Design review of a nanobody against RNA helicase CrhR

The target was the ATP-binding domain of the RNA helicase CrhR from Synechocystis sp.

Target sequence: IPLLLSGRDMLAQSQTGTGKTAAFALPLMDRIDPEGDLQALILTPTRELAQQVAEAMKDFSHERRLFILNVYGGQSIERQIRSLERGVQIVVGTPGRVIDLIDRKKLKLETIQWVVLDEADEMLSMGFIDDVKTILRKTPPTRQTACFSATMPREIKELVNQFLNDPALV

Starting nanobody: EVQLVESGGGLVQTGDSLRLSCAASGSSSSISAAAWFRQAPGKQRELVARVTRDGGTAYADFAKVRFTISRDTAKQTVYLQMSSLRPEDTAVYYCAVTSPLGSYWGQGTQVTVSS

In silico complex, binder last:
Amino acid sequence: IPLLLSGRDMLAQSQTGTGKTAAFALPLMDRIDPEGDLQALILTPTRELAQQVAEAMKDFSHERRLFILNVYGGQSIERQIRSLERGVQIVVGTPGRVIDLIDRKKLKLETIQWVVLDEADEMLSMGFIDDVKTILRKTPPTRQTACFSATMPREIKELVNQFLNDPALV
Amino acid sequence: EVQLVESGGGLVQTGDSLRLSCAASGSSSSISAAAWFRQAPGKQRELVARVTRDGGTAYADFAKVRFTISRDTAKQTVYLQMSSLRPEDTAVYYCAVTSPLGSYWGQGTQVTVSS
Repeated sequence: IPLLLSGRDMLAQSQTGTGKTAAFALPLMDRIDPEGDLQALILTPTRELAQQVAEAMKDFSHERRLFILNVYGGQSIERQIRSLERGVQIVVGTPGRVIDLIDRKKLKLETIQWVVLDEADEMLSMGFIDDVKTILRKTPPTRQTACFSATMPREIKELVNQFLNDPALV
Repeated sequence: EVQLVESGGGLVQTGDSLRLSCAASGSSSSISAAAWFRQAPGKQRELVARVTRDGGTAYADFAKVRFTISRDTAKQTVYLQMSSLRPEDTAVYYCAVTSPLGSYWGQGTQVTVSS
């Protein structure tokens, strides 16, 4: 919570799981304007983790009148597009489907203020790191970014160096 | 649509100070977050400083001691106070802002620091 308020990017090296990401995401939801467009993007390596993260946020999002959309492969893209057209403040998803929606001009990241990379080392191991970089390049330069990773292989360190700015180490 | 106008650049001597301003105009958006970037000839654009919606700040290593970003929400203006300027600070400086309705870039202002 204090690191979120500082405005600094964050790199957290610990065992992965929805508990750490949800603990960060819940205070983030207090700061999201329910009348605004898309403001937060959470990337996860798998559909299952995206579902877990969104479920952990569910009661709090209802209280704040915030709409959370899961976007991942293996589900109807048309349903996701309709949900985006109705307006959401938070997207939780996998890199491949996020890119697909961007390419179709249905997901626009220009209003994003916060990005969370959950299990970044796992996204690397599944071959998503180039997709993650592509997504980050489409987000505003003013964004605050948090990266959660259990391990710090060279490719994750390079991602952090390229896309996070003087991050706080947790 | 929001328009951004940067000002305050120019030619100065090593050791001088400058204050860059970035004024947002347009009736529909307030500044939520802002940043300054710079691009020197032949180099990639790099972050100088950022201020978030809640007022938190982040700085590039070269800027941490010498530069200060600030925001005046009443005037819809973002500032970069630069002190102890050096020739390597010579670059075009760009303002970027994000509002609930979108992201916007300024056209840039030239800062040239002579020895």

The site consisted mostly of loops and included target residues Leu5 to Asp9, Arg31 to Gln39, Glu110 to Trp114, Pro140 to Gln144, Asn165 and Asp166. All structures and binding changes were computed, and none was confirmed by measurement. Every mutation was made in the binder, starting from the current lead.

1. Gly56Ser in CDR2 came with Thr98Arg and Ser103Thr in CDR3. Gly56 had grazed target Leu5 to Gly7, while Thr98 and Ser103 had hydrogen-bonded to target Thr142 and Glu110, respectively. Of the two designs, the starting one was by far the better predicted binder. The variant could not be placed reliably, possibly because arginine crowded the Thr142 loop.

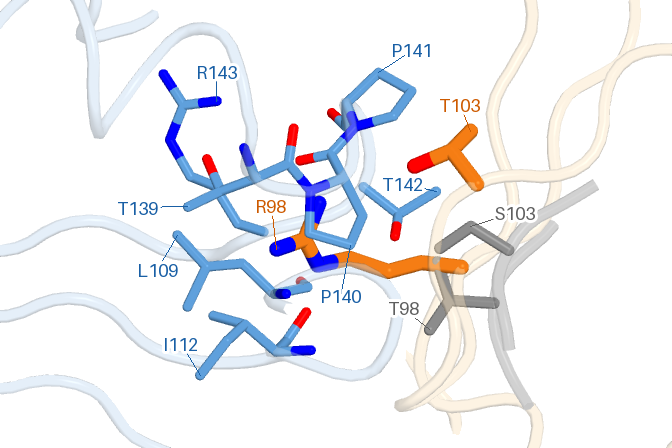
Thr98Arg and Ser103Thr laid onto the earlier pose near target Pro140 to Arg143, with old side chains gray, new ones orange and target residues blue. Only one of the repeated predictions is pictured each time, with dashes for its possible hydrogen bonds; some don't hold up in repeat predictions, and the text doesn't count them.

2. Thr57Asp, Ser99Phe and Pro100Tyr were combined. Thr57 had shared a backbone hydrogen bond with target Ser6, and the others had brushed target Thr111. The set was predicted to be strongly affinity-reducing. No dependable pose emerged, so contacts could not explain the loss.

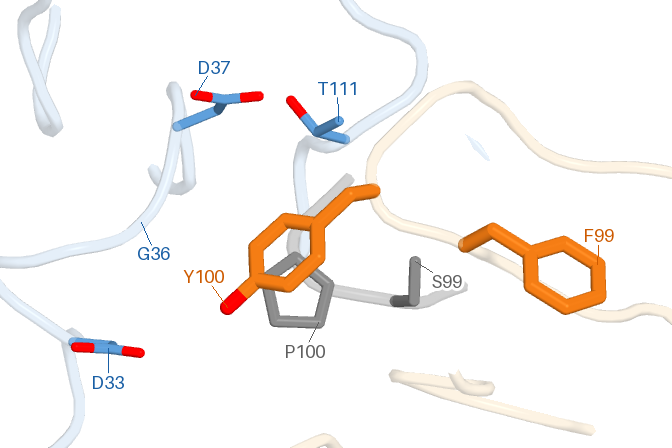
Pro100Tyr and Ser99Phe beside target Asp33, Gly36, Asp37 and Thr111.

3. Ala35Pro, Ser99Asn and Pro100Asp replaced residues in faint contact with target Thr142, Thr111 and Asp37, respectively. Bearing these mutations, the binder was expected to bind much less strongly. Its placement was uncertain. Proline may have disturbed the binder's strand, or aspartate may have repelled target Asp37.

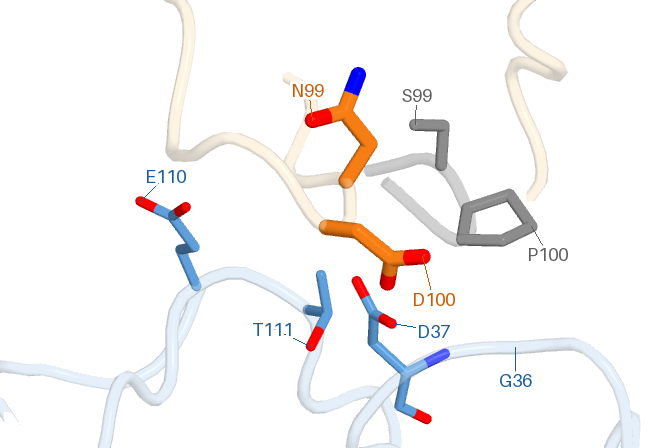
Pro100Asp and Ser99Asn laid onto the earlier pose near target Asp37, Glu110 and Thr111.

4. Gly56Thr and Ala58Gly altered CDR2 residues that had only skimmed the target around Gly7. It seemed from the prediction that this variant bound more strongly, and it became the current lead. Thr56 rested against target Ser6 and binder Thr52 gained a hydrogen bond to target Arg31, although binder Thr57 lost its backbone bond to Ser6. Together the mutations probably reseated CDR2.

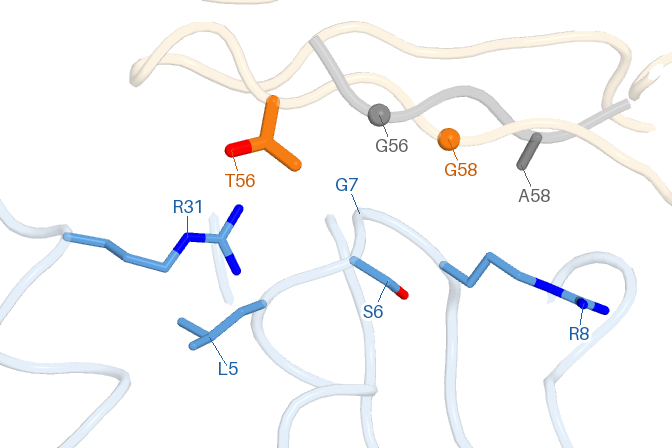
Gly56Thr and Ala58Gly beside target Leu5 to Arg8 and Arg31.

5. Ala34Leu accompanied Arg50Tyr. Ala34 had scarcely reached target Thr142, whereas Arg50 had formed a salt bridge with target Asp9 and hydrogen bonds to the target backbone at Gly7 and Arg143. Modelled binding moved sharply downward. No reliable pose was found, plausibly because neutral tyrosine could not sustain the arginine's charged network, though the leucine may have contributed.

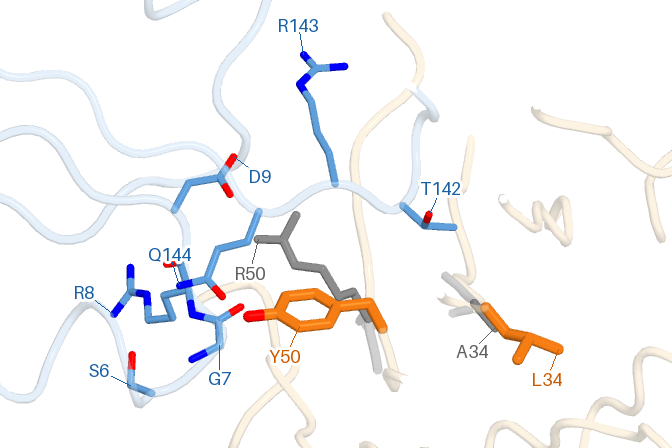
Arg50Tyr and Ala34Leu laid onto the earlier pose near target Gly7, Asp9, Thr142 and Arg143.

6. Ala33Gly, Thr56Asn and Pro100Ala were tried together. Ala33 had lain against target Thr142, Thr56 against target Ser6, and Pro100 near target Thr111. Of the two designs, the current lead was the better predicted binder. The pose shifted, with Asn56 meeting target Gly7 and Arg8 and Ala100 making a backbone hydrogen bond to target Asp37. Looser packing at target Thr142, Arg143 and Asn165 may have outweighed those gains.

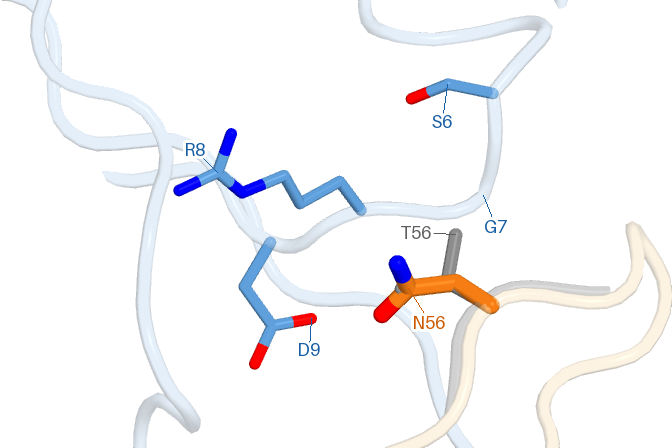
Thr56Asn beside target Ser6 to Asp9, with the old binder laid onto the new pose.

7. Ser32Phe changed a CDR1 residue with no steady contact, and Tyr59Asn a CDR2 residue that had grazed target Arg8 and Asp166. The pair was computed to be affinity-enhancing and was carried forward. Phe32 only brushed target Asp37, and Asn59 kept the tyrosine's faint contacts. The benefit may have been indirect, since binder Arg53 gained a salt bridge with target Asp37.

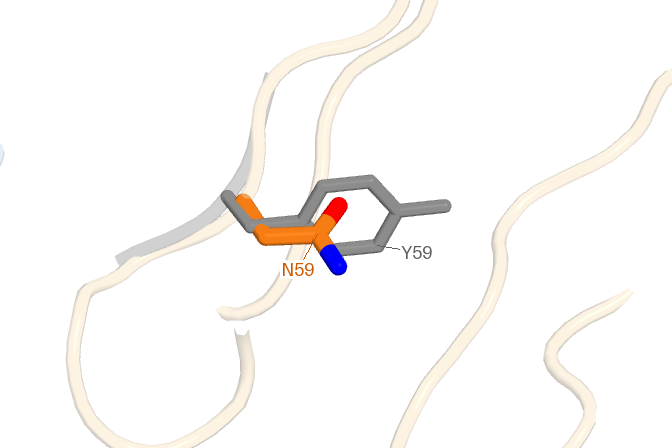
Tyr59Asn, with no target residue close enough to be drawn.

8. Thr57Ser and Pro100Asn came with the reversion Asn59Tyr. Thr57 had shared a backbone hydrogen bond with target Gly7, Asn59 had skimmed target Arg8 and Asp166, and Pro100 target Thr111. With these mutations, the binder was predicted to bind more strongly and became the current lead. The new residues made little contact themselves, but binder Phe32 settled against target Thr111 and Gln113, and binder Asp54 against target Trp114. The gain presumably came from adjusted loops and could not be assigned to any one mutation.

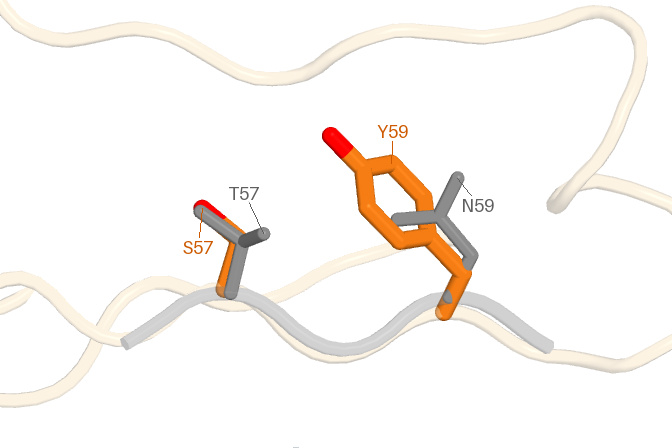
Thr57Ser and Asn59Tyr, with no target residue near enough to be drawn.

9. Thr56Ser was paired with Thr98Asn. Thr56 had lightly touched target Leu5 to Gly7 and Arg31, while Thr98 had pressed on target Pro140 and hydrogen-bonded to Thr142. In the prediction, the variant appeared to bind far less strongly than the current lead. Ser56 remained peripheral, and Asn98 bonded to the backbone of target Glu110 instead. Losing the Thr142 hydrogen bond may have been costly.

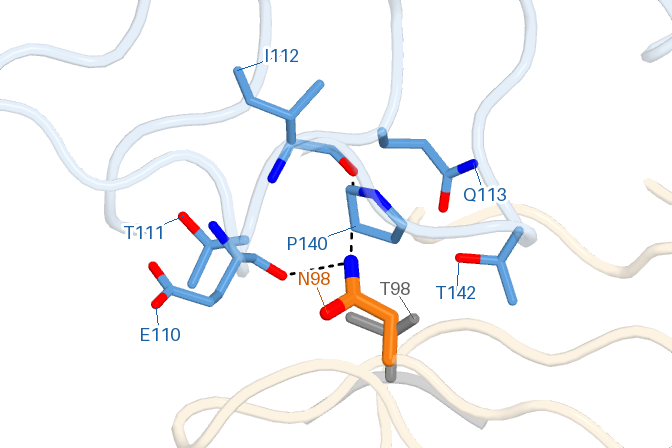
Thr98Asn beside target Glu110 to Gln113, Pro140 and Thr142.

10. Thr52Val and Gly58Phe both lay in CDR2. Thr52 had hydrogen-bonded to target Arg31 and leaned on Trp114, and Gly58 had grazed target Ser6 and Gly7. Computed binding moved downward relative to the current lead. Phe58 lay against target Gly7 and Arg8, but Val52 made only faint contacts and binder Arg50 lost packing with target Arg143 and Gln144. Valine resembles threonine in shape but lacks its hydroxyl, which likely accounted for part of the loss.

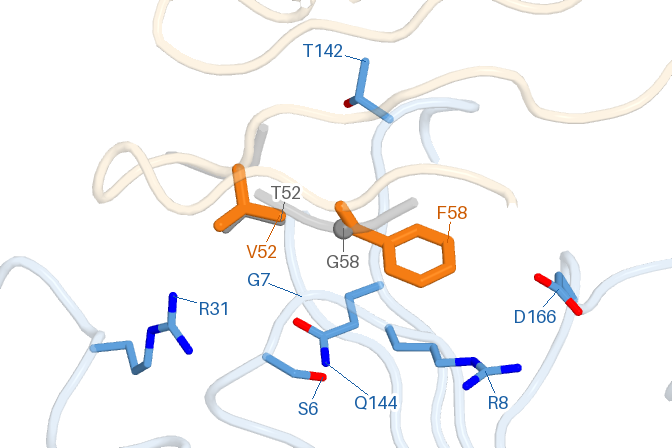
Thr52Val and Gly58Phe beside target Ser6 to Arg8, Arg31 and Gln144.

11. Arg53Gly was combined with Ser103Ala. Arg53, in CDR2, had formed a salt bridge with target Asp33 and lain along Gln39 and Gln113, while Ser103 had rested on target Pro141. Between the two designs, the prediction heavily favored the current lead. Gly53 kept only a backbone hydrogen bond to target Gln113, and Ala103 met target Pro140. Removal of the long, positive side chain beside an acidic loop was the likelier cause.

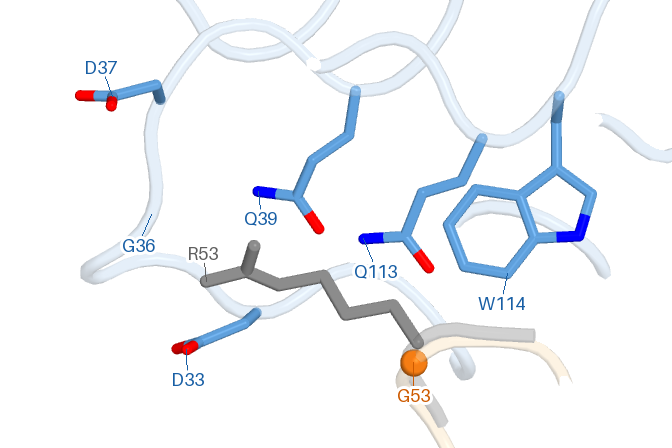
Arg53Gly beside target Asp33, Asp37, Gln39 and Gln113.

12. Phe32Val came with Thr52Pro. Phe32 had covered target Thr111 and Gln113, and Thr52 had engaged target Arg31 and Trp114. The prediction classed the pair as strongly affinity-reducing. Both new residues hardly reached the target. Valine was probably too short to replace the ring, and proline offered no hydroxyl for Arg31.

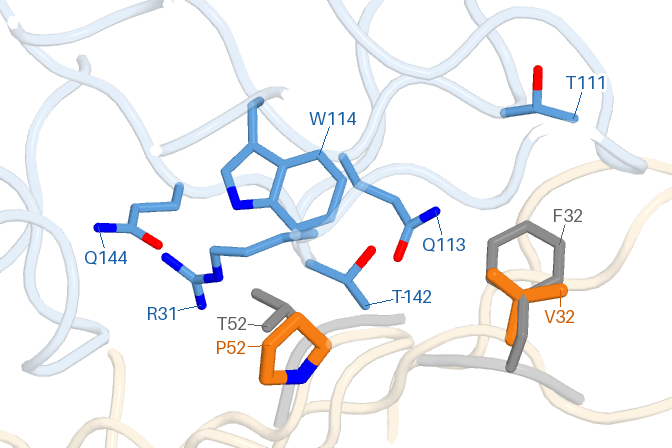
Thr52Pro and Phe32Val beside target Arg31, Thr111, Gln113 and Trp114.

13. Ala33Gln, Thr52Leu and Thr98Ser spanned all three CDRs. Ala33 had contacted target Thr142, Thr52 target Arg31 and Trp114, and Thr98 target Pro140 and Thr142. Carrying these mutations, the binder was expected to bind much more weakly. Gln33 and Ser98 both hydrogen-bonded to target Thr142, but Ser98 no longer lay against Pro140, and Leu52 traded its former partners for target Gln144. The new polar contacts apparently could not repay the lost Arg31 bond and packing.

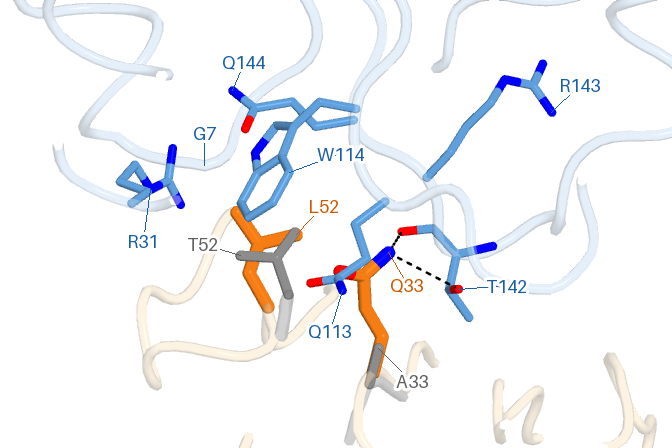
Thr52Leu and Ala33Gln beside target Arg31, Gln113, Trp114 and Thr142 to Gln144.

14. Arg53Asn accompanied Gly102Tyr. Arg53 had engaged target Asp33, Gln39 and Gln113, and Gly102, in CDR3, had brushed target Glu110. As modelled, the variant seemed to bind far less strongly than the current lead. It yielded no trustworthy pose. Loss of the positive charge fitted this result and the glycine one, although neither variant isolated it.

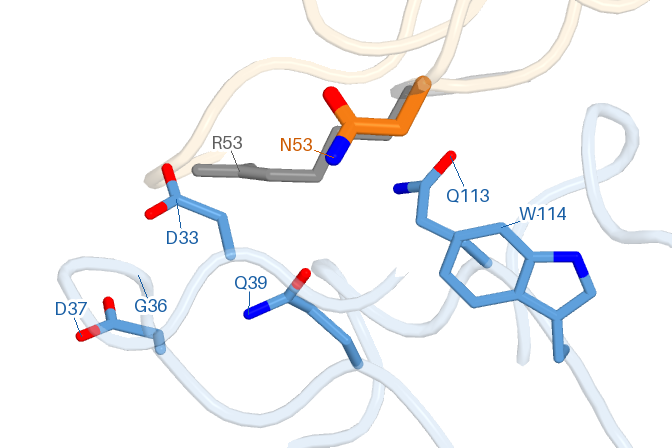
Arg53Asn beside target Asp33, Asp37, Gln39 and Gln113.

15. Arg50Lys was paired with Ser99Gly. Arg50 had linked target Asp9, Gly7, Arg143 and Gln144, while Ser99 had grazed target Thr111. Predicted binding moved neither clearly up nor down, and the current lead was kept. Lys50 retained the Asp9 salt bridge and the hydrogen bond to the Arg143 backbone, and Gly99 stayed marginal. A long, positive side chain appeared to suffice at binder position 50.

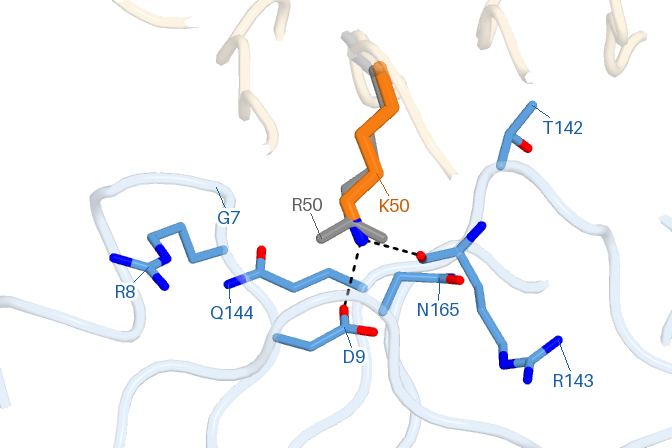
Arg50Lys beside target Gly7, Asp9, Arg143 and Gln144.

16. Thr56Phe and Asn100Ile replaced lightly engaged residues, the first near target Leu5 to Gly7 and Arg31, the second near target Asp37 and Thr111. Of the two designs, the current lead was much the better predicted binder. Phe56 lay on target Gly7 and Arg8, and Ile100 remained peripheral. Binder Arg50 lost its hydrogen bond to Gly7 and its packing with target Arg143, suggesting that the ring disturbed more useful contacts.

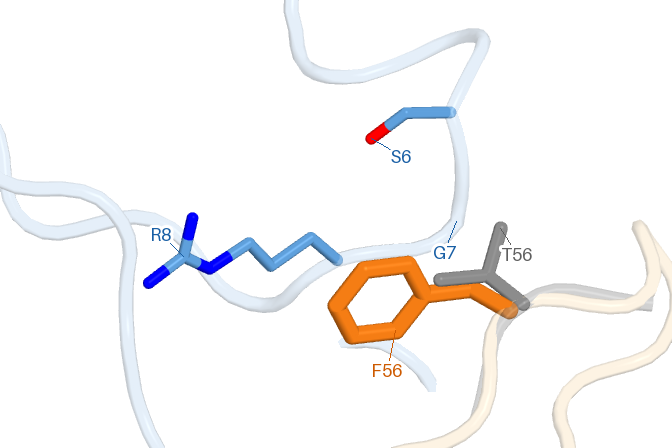
Thr56Phe beside target Ser6, Gly7 and Arg8, with the old binder laid onto the new pose.

The best design was variant 8, which differed from the start by Ser32Phe, Gly56Thr, Thr57Ser, Ala58Gly and Pro100Asn. It was predicted to bind far better than the starting nanobody, with a confidently modelled interface.

Final nanobody: EVQLVESGGGLVQTGDSLRLSCAASGSSSSIFAAAWFRQAPGKQRELVARVTRDGTSGYADFAKVRFTISRDTAKQTVYLQMSSLRPEDTAVYYCAVTSNLGSYWGQGTQVTVSS

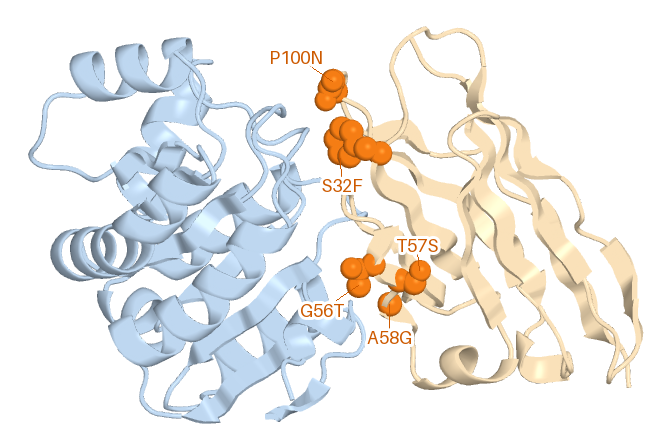
The final complex, with the target pale blue, the binder pale orange and side chains that differ from the start as orange spheres.

The predictions favored a charged, polar CDR2. Binder position 50 suited arginine or lysine opposite target Asp9, position 52 threonine for target Arg31 and Trp114, and position 53 arginine beside target Asp33. Binder Asp54, never varied, paired with target Arg31. Elsewhere, the favored design placed binder Phe32 on target Thr111 and Gln113, and binder Thr98 at target Pro140 and Thr142. The unchanged framework residues Phe37 and Trp105 covered target Pro141.

The predictions disfavored variants that removed the charge at binder positions 50 or 53, replaced Thr52 or Thr98, or put aromatic rings at 56, 58, 99, 100 or 102. Predicted gains came from changing residues with little side-chain contact while preserving the central network. Because every variant carried several mutations, these preferences for individual positions remained inferences.